# Minibinder variants against a DUF6841 protein

The target is a DUF6841 domain-containing protein from Chloroflexota.

Target sequence: MTDLEQEVDQVFVDYFRDFSNLDLKAIVSYFHLPCTFIVPQEVFVFPSASEVEGFWGPRFADLKAQRFGHTERAAGNVRALNDDTAIASSLAVRYSEDGVELERRGATFILRKNGGEWKIVSLVHHSPDNVIQLN

Starting binder: MKAMIIYKTEDGEYIYTFVEVPEDLEDLKEELKKYGYAIEKIDETDGYYVFYLKSKGKKFLLFVPA

All structures and effects on binding here are computed predictions, not measurements.

## The target helix and the Arg105 region

Candidate 1, p.Thr45Ile: a far better binder, by prediction. On binder strand 3, threonine only grazes the target's helical Ala61 and Lys64, whereas isoleucine packs against both and adds Ala65. The larger nonpolar side chain probably covers the alanine methyls and lysine stem better. The mutation is kept.

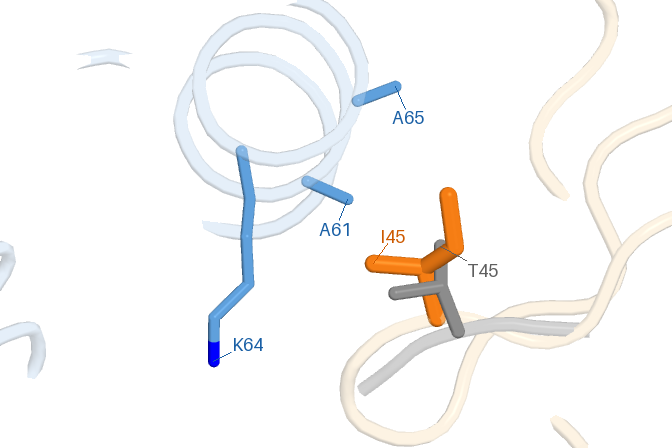
Binder p.Thr45Ile, old side chain gray and new orange, with target Ala61, Lys64 and Ala65 in blue. Throughout, dashed lines are the polar contacts of just the one model drawn; the discussion ignores those that don't recur across predictions.

Candidate 2 tests p.Glu13Lys, which hurts predicted binding. The strand 2 glutamate rests on target Pro40 and forms a salt bridge with Arg105, while lysine finds no lasting partner. A positive charge is probably unwelcome beside that arginine, and Glu13 stays.

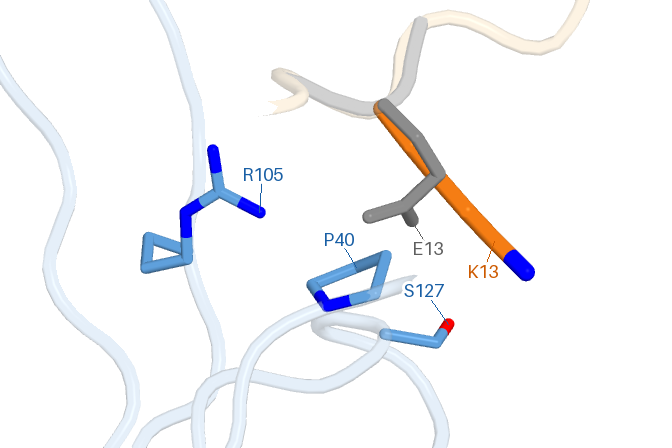
Binder p.Glu13Lys with target Pro40, Arg105 and Ser127.

For candidate 3, p.Ile45Glu with p.Phe63Tyr, the computed effect is strongly unfavorable. Glutamate still touches target Ala61 and Ala65 but loses Lys64. On binder strand 5, tyrosine keeps the ring's contacts with target Pro58, Ala61 and Asp62 and adds a hydrogen bond to Asp62. This pair alone cannot apportion the loss, and both are dropped.

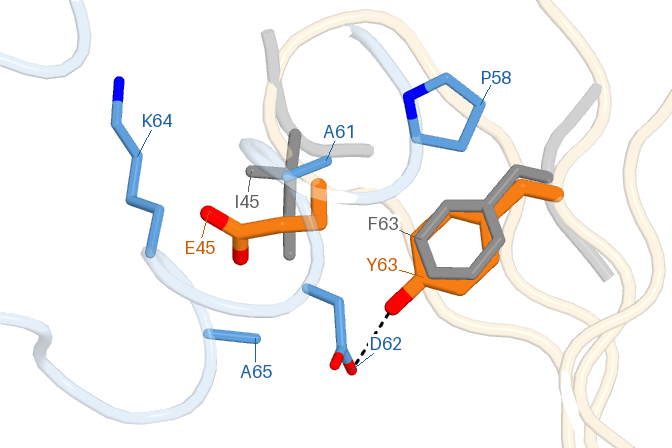
Binder p.Ile45Glu and p.Phe63Tyr with target Pro58, Ala61, Asp62, Lys64 and Ala65.

Candidate 4, p.Glu13Ile with p.Ile45Leu, leaves predicted binding about equal. Leucine touches the same target helix residues as isoleucine, and binder Ile13 keeps target Pro40 without bridging to Arg105. The salt bridge may be dispensable, unless the mutations offset each other. Neither is kept.

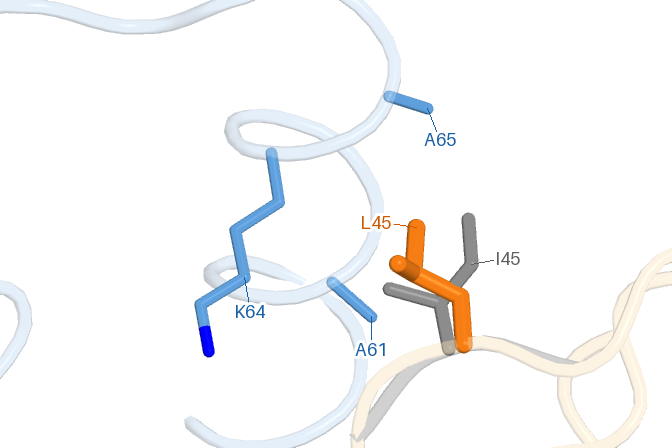
Binder p.Ile45Leu with target Ala61, Lys64 and Ala65.

Candidate 5, p.Tyr14Phe: a worse predicted binder. The strand 2 ring still lies against target Glu103, but the hydrogen bond to it disappears with the hydroxyl. This charged neighborhood seems to prefer a polar tip, and Tyr14 stays.

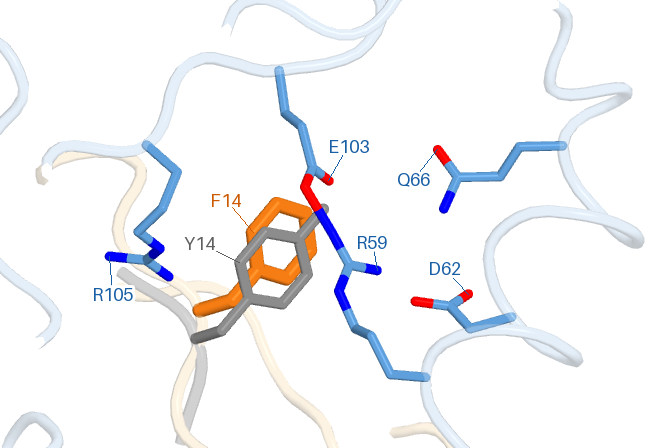
Binder p.Tyr14Phe with target Arg59, Asp62, Gln66, Glu103 and Arg105.

Candidate 6 tests p.Ile45Lys with p.Tyr48Ser, which greatly hurts modelled binding. Lysine gives up the packing on target Ala61, Lys64 and Ala65. On binder strand 4, serine trades tyrosine's contacts with target Gly57 and Pro58 for a hydrogen bond to Glu53. Contacts shift as far away as binder Tyr14, suggesting that lost helix packing unsettles the pose. Both are dropped.

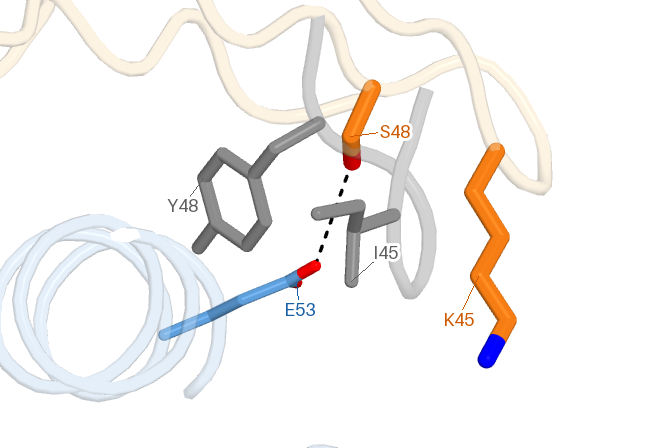
Binder p.Ile45Lys and p.Tyr48Ser with target Glu53, the earlier binder overlaid on the new pose.

For candidate 7, p.Leu61Arg, the predicted effect is essentially null. The strand 5 leucine hardly reaches target Asp62, while arginine forms a salt bridge with it. The cost of stripping water from both charges may cancel the gain. The best design so far retains leucine.

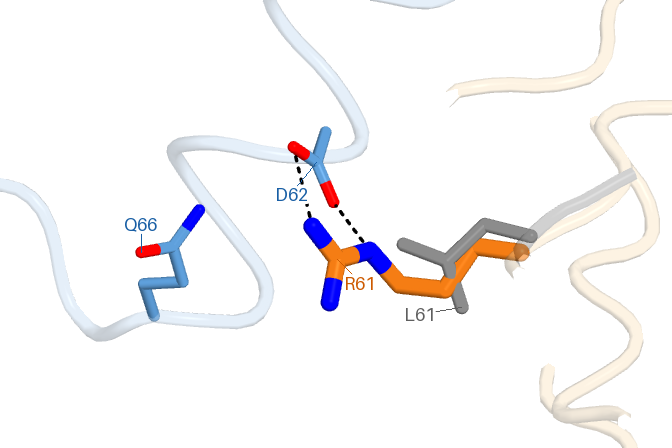
Binder p.Leu61Arg with target Asp62 and Gln66.

## Binder strand 2 and the target sheet

Candidate 8, p.Phe18Tyr, leaves the binder weaker in the prediction. Phenylalanine nestles among target Phe44, Phe46, Gly54 and Phe55, between sheet and helix, and tyrosine retains only Phe44. A hydroxyl probably fits poorly in this nonpolar site, and Phe18 stays.

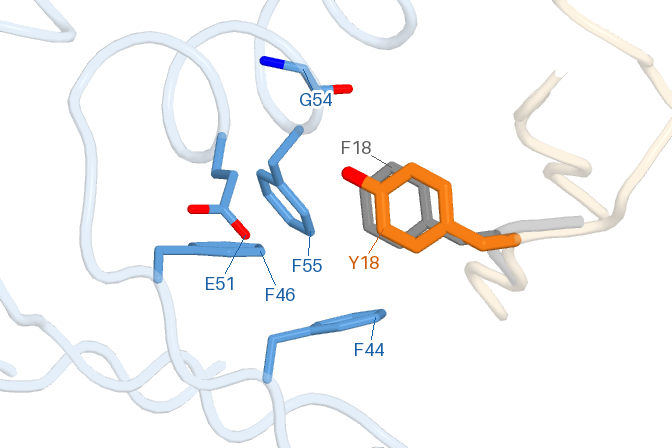
Binder p.Phe18Tyr with target Phe44, Phe46, Glu51, Gly54 and Phe55.

Candidate 9, p.Thr17Lys: a better predicted binder. Threonine has no consistent partner, but lysine lies along target Glu42 and forms a salt bridge with it. Binder Ile15 also gains packing against target Pro40. Greater reach and complementary charge plausibly explain the gain, and Lys17 joins Ile45 in the best design so far.

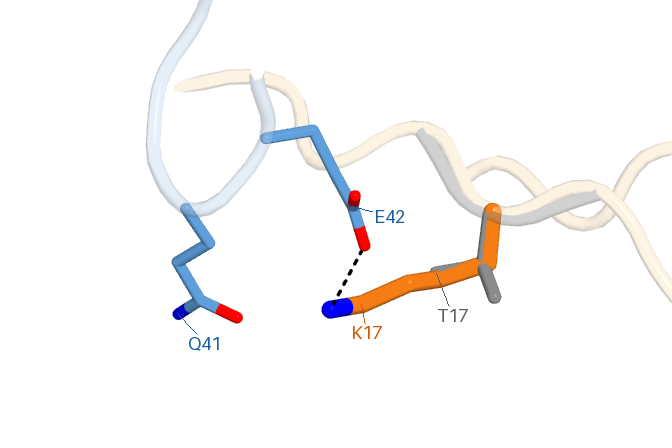
Binder p.Thr17Lys with target Gln41 and Glu42.

## Around target Pro58 and Asp62

Candidate 10 tests p.Phe63Tyr alone, which hurts computed binding. Packing against target Pro58, Ala61 and Asp62 persists and a hydrogen bond to Asp62 appears, so the contacts do not explain the loss. Partly burying the hydroxyl may cost more than the bond returns. Phe63 stays.

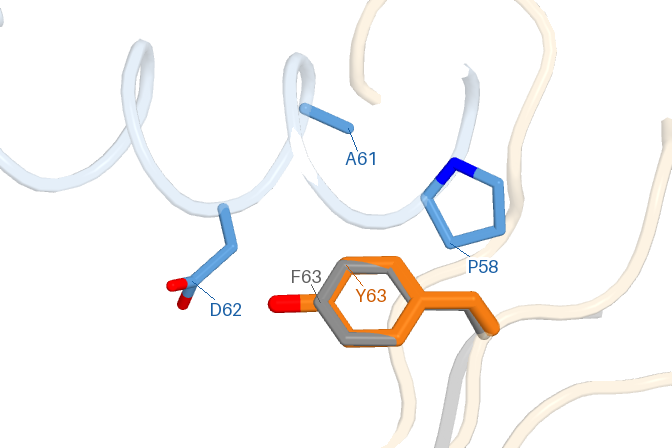
Binder p.Phe63Tyr with target Pro58, Ala61 and Asp62.

For candidate 11, p.Met4Leu with p.Phe63Tyr, the predicted effect is strongly unfavorable. The strand 1 methionine spans target Phe55 and Pro58, while leucine reaches only Pro58. Tyrosine again bonds to target Asp62 but leaves Ala61, and binder Ile45 loses target Lys64. The drop exceeds that for tyrosine alone, suggesting that methionine's flexible reach matters in this setting. Neither is kept.

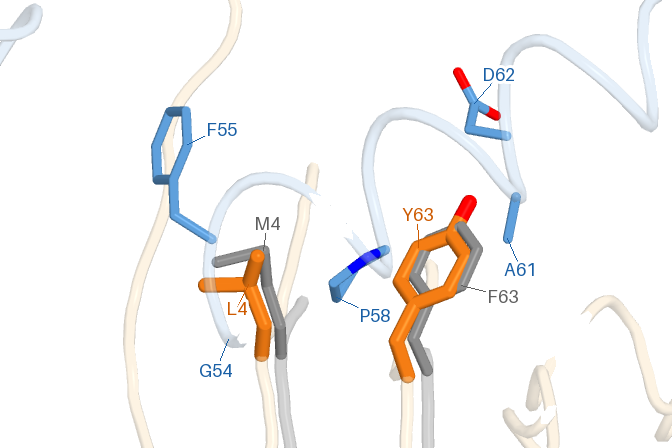
Binder p.Met4Leu and p.Phe63Tyr with target Gly54, Phe55, Pro58, Ala61 and Asp62.

Candidate 12, p.Tyr14Glu, is predicted to leave an about equally good binder. Tyrosine's contacts with target Glu103 give way to a salt bridge with Arg105, but the new carboxylate also sits near the target's acidic Asp62 and Glu103. Attraction and repulsion may balance. The mutation is not kept.

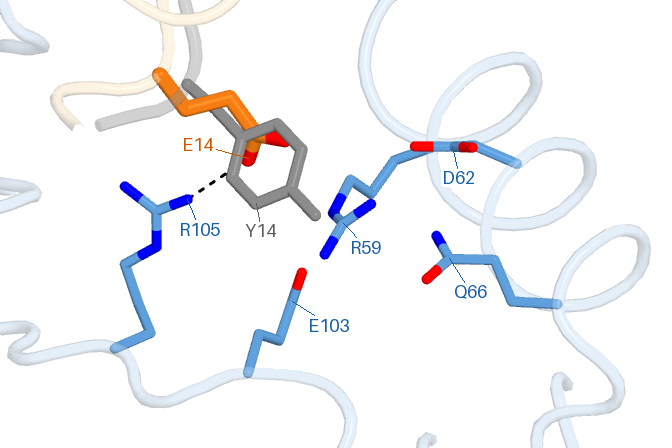
Binder p.Tyr14Glu with target Arg59, Asp62, Gln66, Glu103 and Arg105.

Candidate 13, p.Ile45Glu: a worse binder, as modelled. Glutamate touches target Ala61 and Lys64 but loses Ala65, and it makes no salt bridge with the lysine. This patch appears to favor nonpolar packing despite its nearby charge, and Ile45 stays.

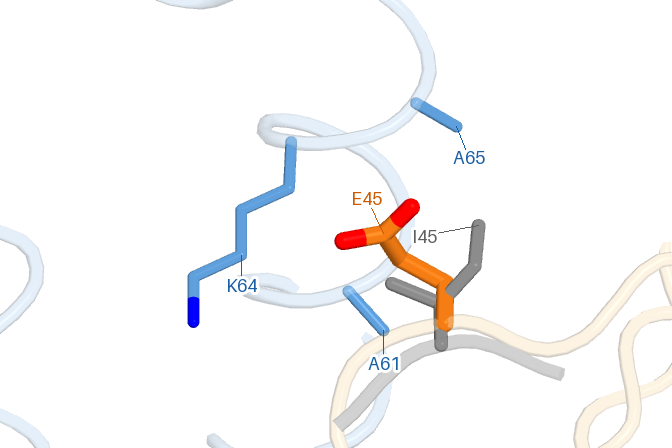
Binder p.Ile45Glu with target Ala61, Lys64 and Ala65.

Candidate 14 tests p.Tyr48Gln, which greatly hurts predicted binding. Tyrosine covers target Gly57 and Pro58, whereas glutamine merely brushes Glu53. Binder Tyr14, Tyr16 and Phe18 also lose packing. Glycine leaves the helix surface open, and a broad ring lying there probably steadies the wider interface. Tyr48 stays.

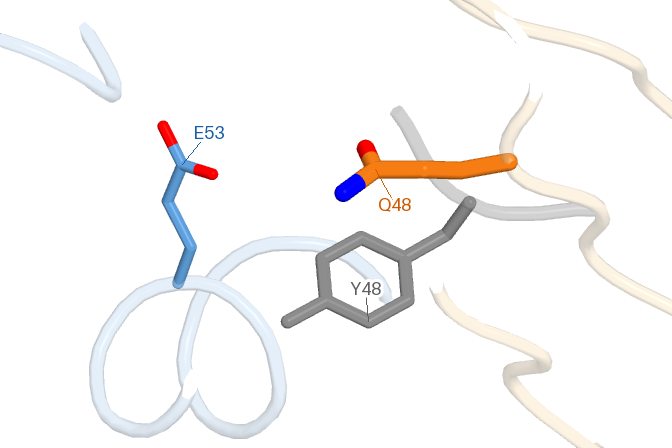
Binder p.Tyr48Gln with target Glu53, the earlier binder overlaid on the new pose.

For candidate 15, p.Ile45Lys with p.Tyr48Ile, the computed effect is strongly unfavorable. The replaced residues cover the target helix from Gly57 to Ala65. The variant cannot be placed reliably on the target, so there are no new contacts to interpret. Both mutations are dropped.

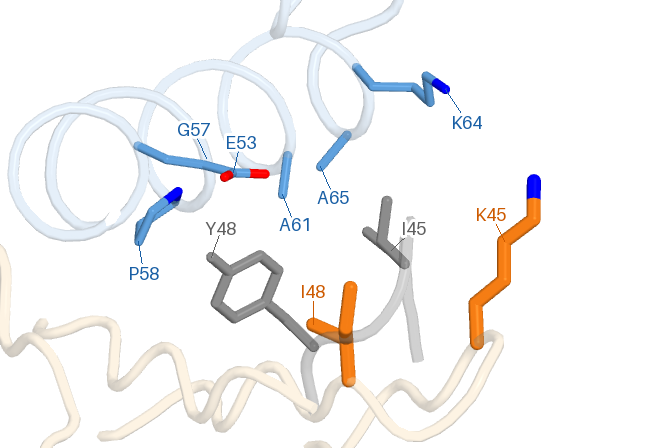
Binder p.Ile45Lys and p.Tyr48Ile overlaid on the earlier pose, with target Glu53, Gly57, Pro58, Ala61, Lys64 and Ala65.

## The target loop at Pro40 and Gln41

Candidate 16, p.Ile15Glu with p.Tyr16Phe, leaves a far weaker predicted binder. On strand 2, glutamate gains a hydrogen bond to target Gln41 but loses isoleucine's packing against Pro40. Phenylalanine keeps target Phe55 and Arg59 and gains His125, while losing Val39 and Phe44. The bridge from binder Lys17 to target Glu42 also breaks. The strand seems to seat less well, though either mutation could be responsible, and neither is kept.

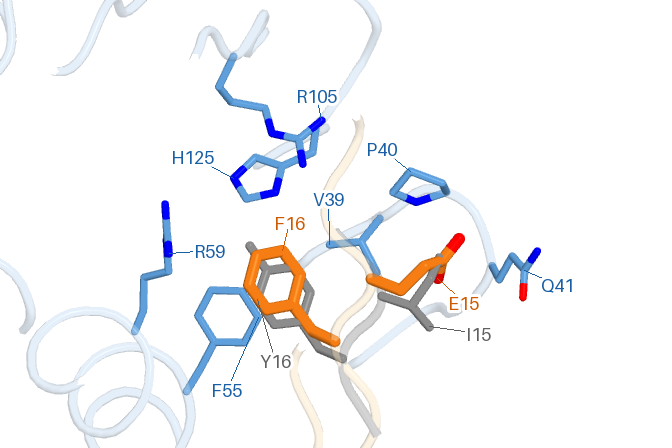
Binder p.Ile15Glu and p.Tyr16Phe with target Val39, Pro40, Gln41, Phe55, Arg59 and His125.

## The flanks of the target helix

Candidate 17, p.Asp46Trp with p.Leu61Lys: a better predicted binder. In a binder loop, aspartate contacts only target Lys64, with a salt bridge. Tryptophan gives up the bridge but packs against target Leu22, Leu24, Gly57, Phe60, Ala61 and Lys64, while binder Ile45 loses target Ala61. The new lysine pairs with target Asp62, which leucine scarcely touches. Covering a hydrophobic patch is a plausible benefit, but neither mutation is tested alone. Both are carried forward.

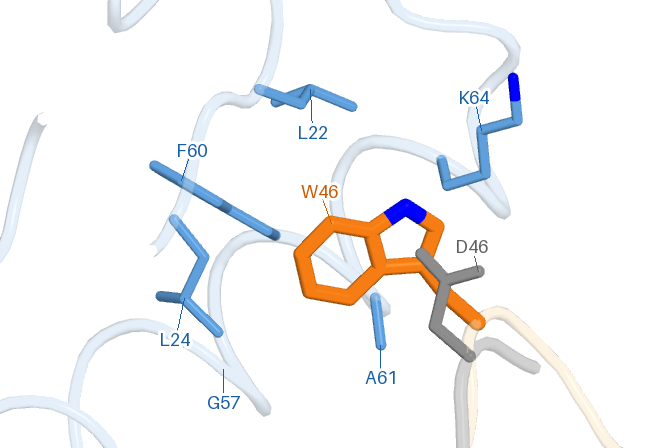
Binder p.Asp46Trp with target Leu22, Leu24, Gly57, Phe60, Ala61 and Lys64.

Candidate 18 tests p.Phe63Val, which neither helps nor hurts predicted binding appreciably. Valine keeps target Pro58 but no longer reaches Ala61 or Asp62. Neighbors may compensate, since binder Ile45 regains target Ala61, and binder Ile6 and Lys61 pack against target Asp62. The best design so far retains phenylalanine.

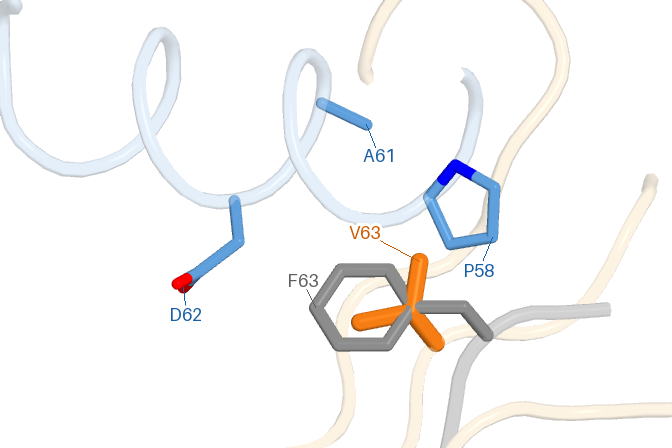
Binder p.Phe63Val with target Pro58, Ala61 and Asp62.

For candidate 19, p.Tyr14Lys, the modelled effect is about null. Lysine replaces tyrosine's hydrogen bond and packing at target Glu103 with salt bridges to Asp62 and Glu103, but it approaches the target's positive Arg59. The mixed charges may again offset one another, and Tyr14 stays.

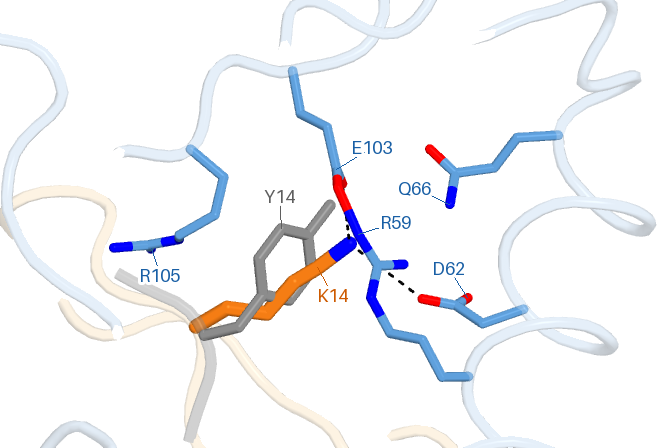
Binder p.Tyr14Lys with target Arg59, Asp62, Gln66, Glu103 and Arg105.

## The whole interface

The best design overall is candidate 17, which carries p.Thr17Lys, p.Thr45Ile, p.Asp46Trp and p.Leu61Lys. Its interface is modelled confidently, and it is predicted to bind far better than the start.

Final binder: MKAMIIYKTEDGEYIYKFVEVPEDLEDLKEELKKYGYAIEKIDEIWGYYVFYLKSKGKKFKLFVPA

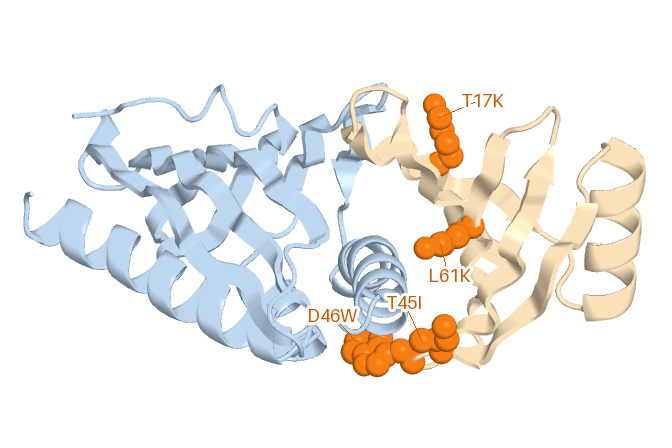
The final complex, target pale blue and binder pale orange, with side chains that differ from the start as orange spheres.

The predictions favor nonpolar coverage of the target helix. On the binder, that means an aliphatic residue such as isoleucine at 45, the tyrosine ring at 48, phenylalanine at 18 and probably methionine at 4. Tryptophan at 46, reaching target Leu22, Leu24 and Phe60, is favored together with lysine at 61. With that pair present, binder position 63 accepts phenylalanine or valine.

Along binder strand 2, the predictions favor lysine at 17 opposite target Glu42, a polar or charged tip at 14, and keeping the Ile15 and Tyr16 pair.

They disfavor lysine at binder position 13, phenylalanine at 14, glutamate at 45, glutamine at 48, and added hydroxyls at 18 or 63. A new hydrogen bond or salt bridge does not reliably improve predicted binding here, particularly when it comes at the expense of packing.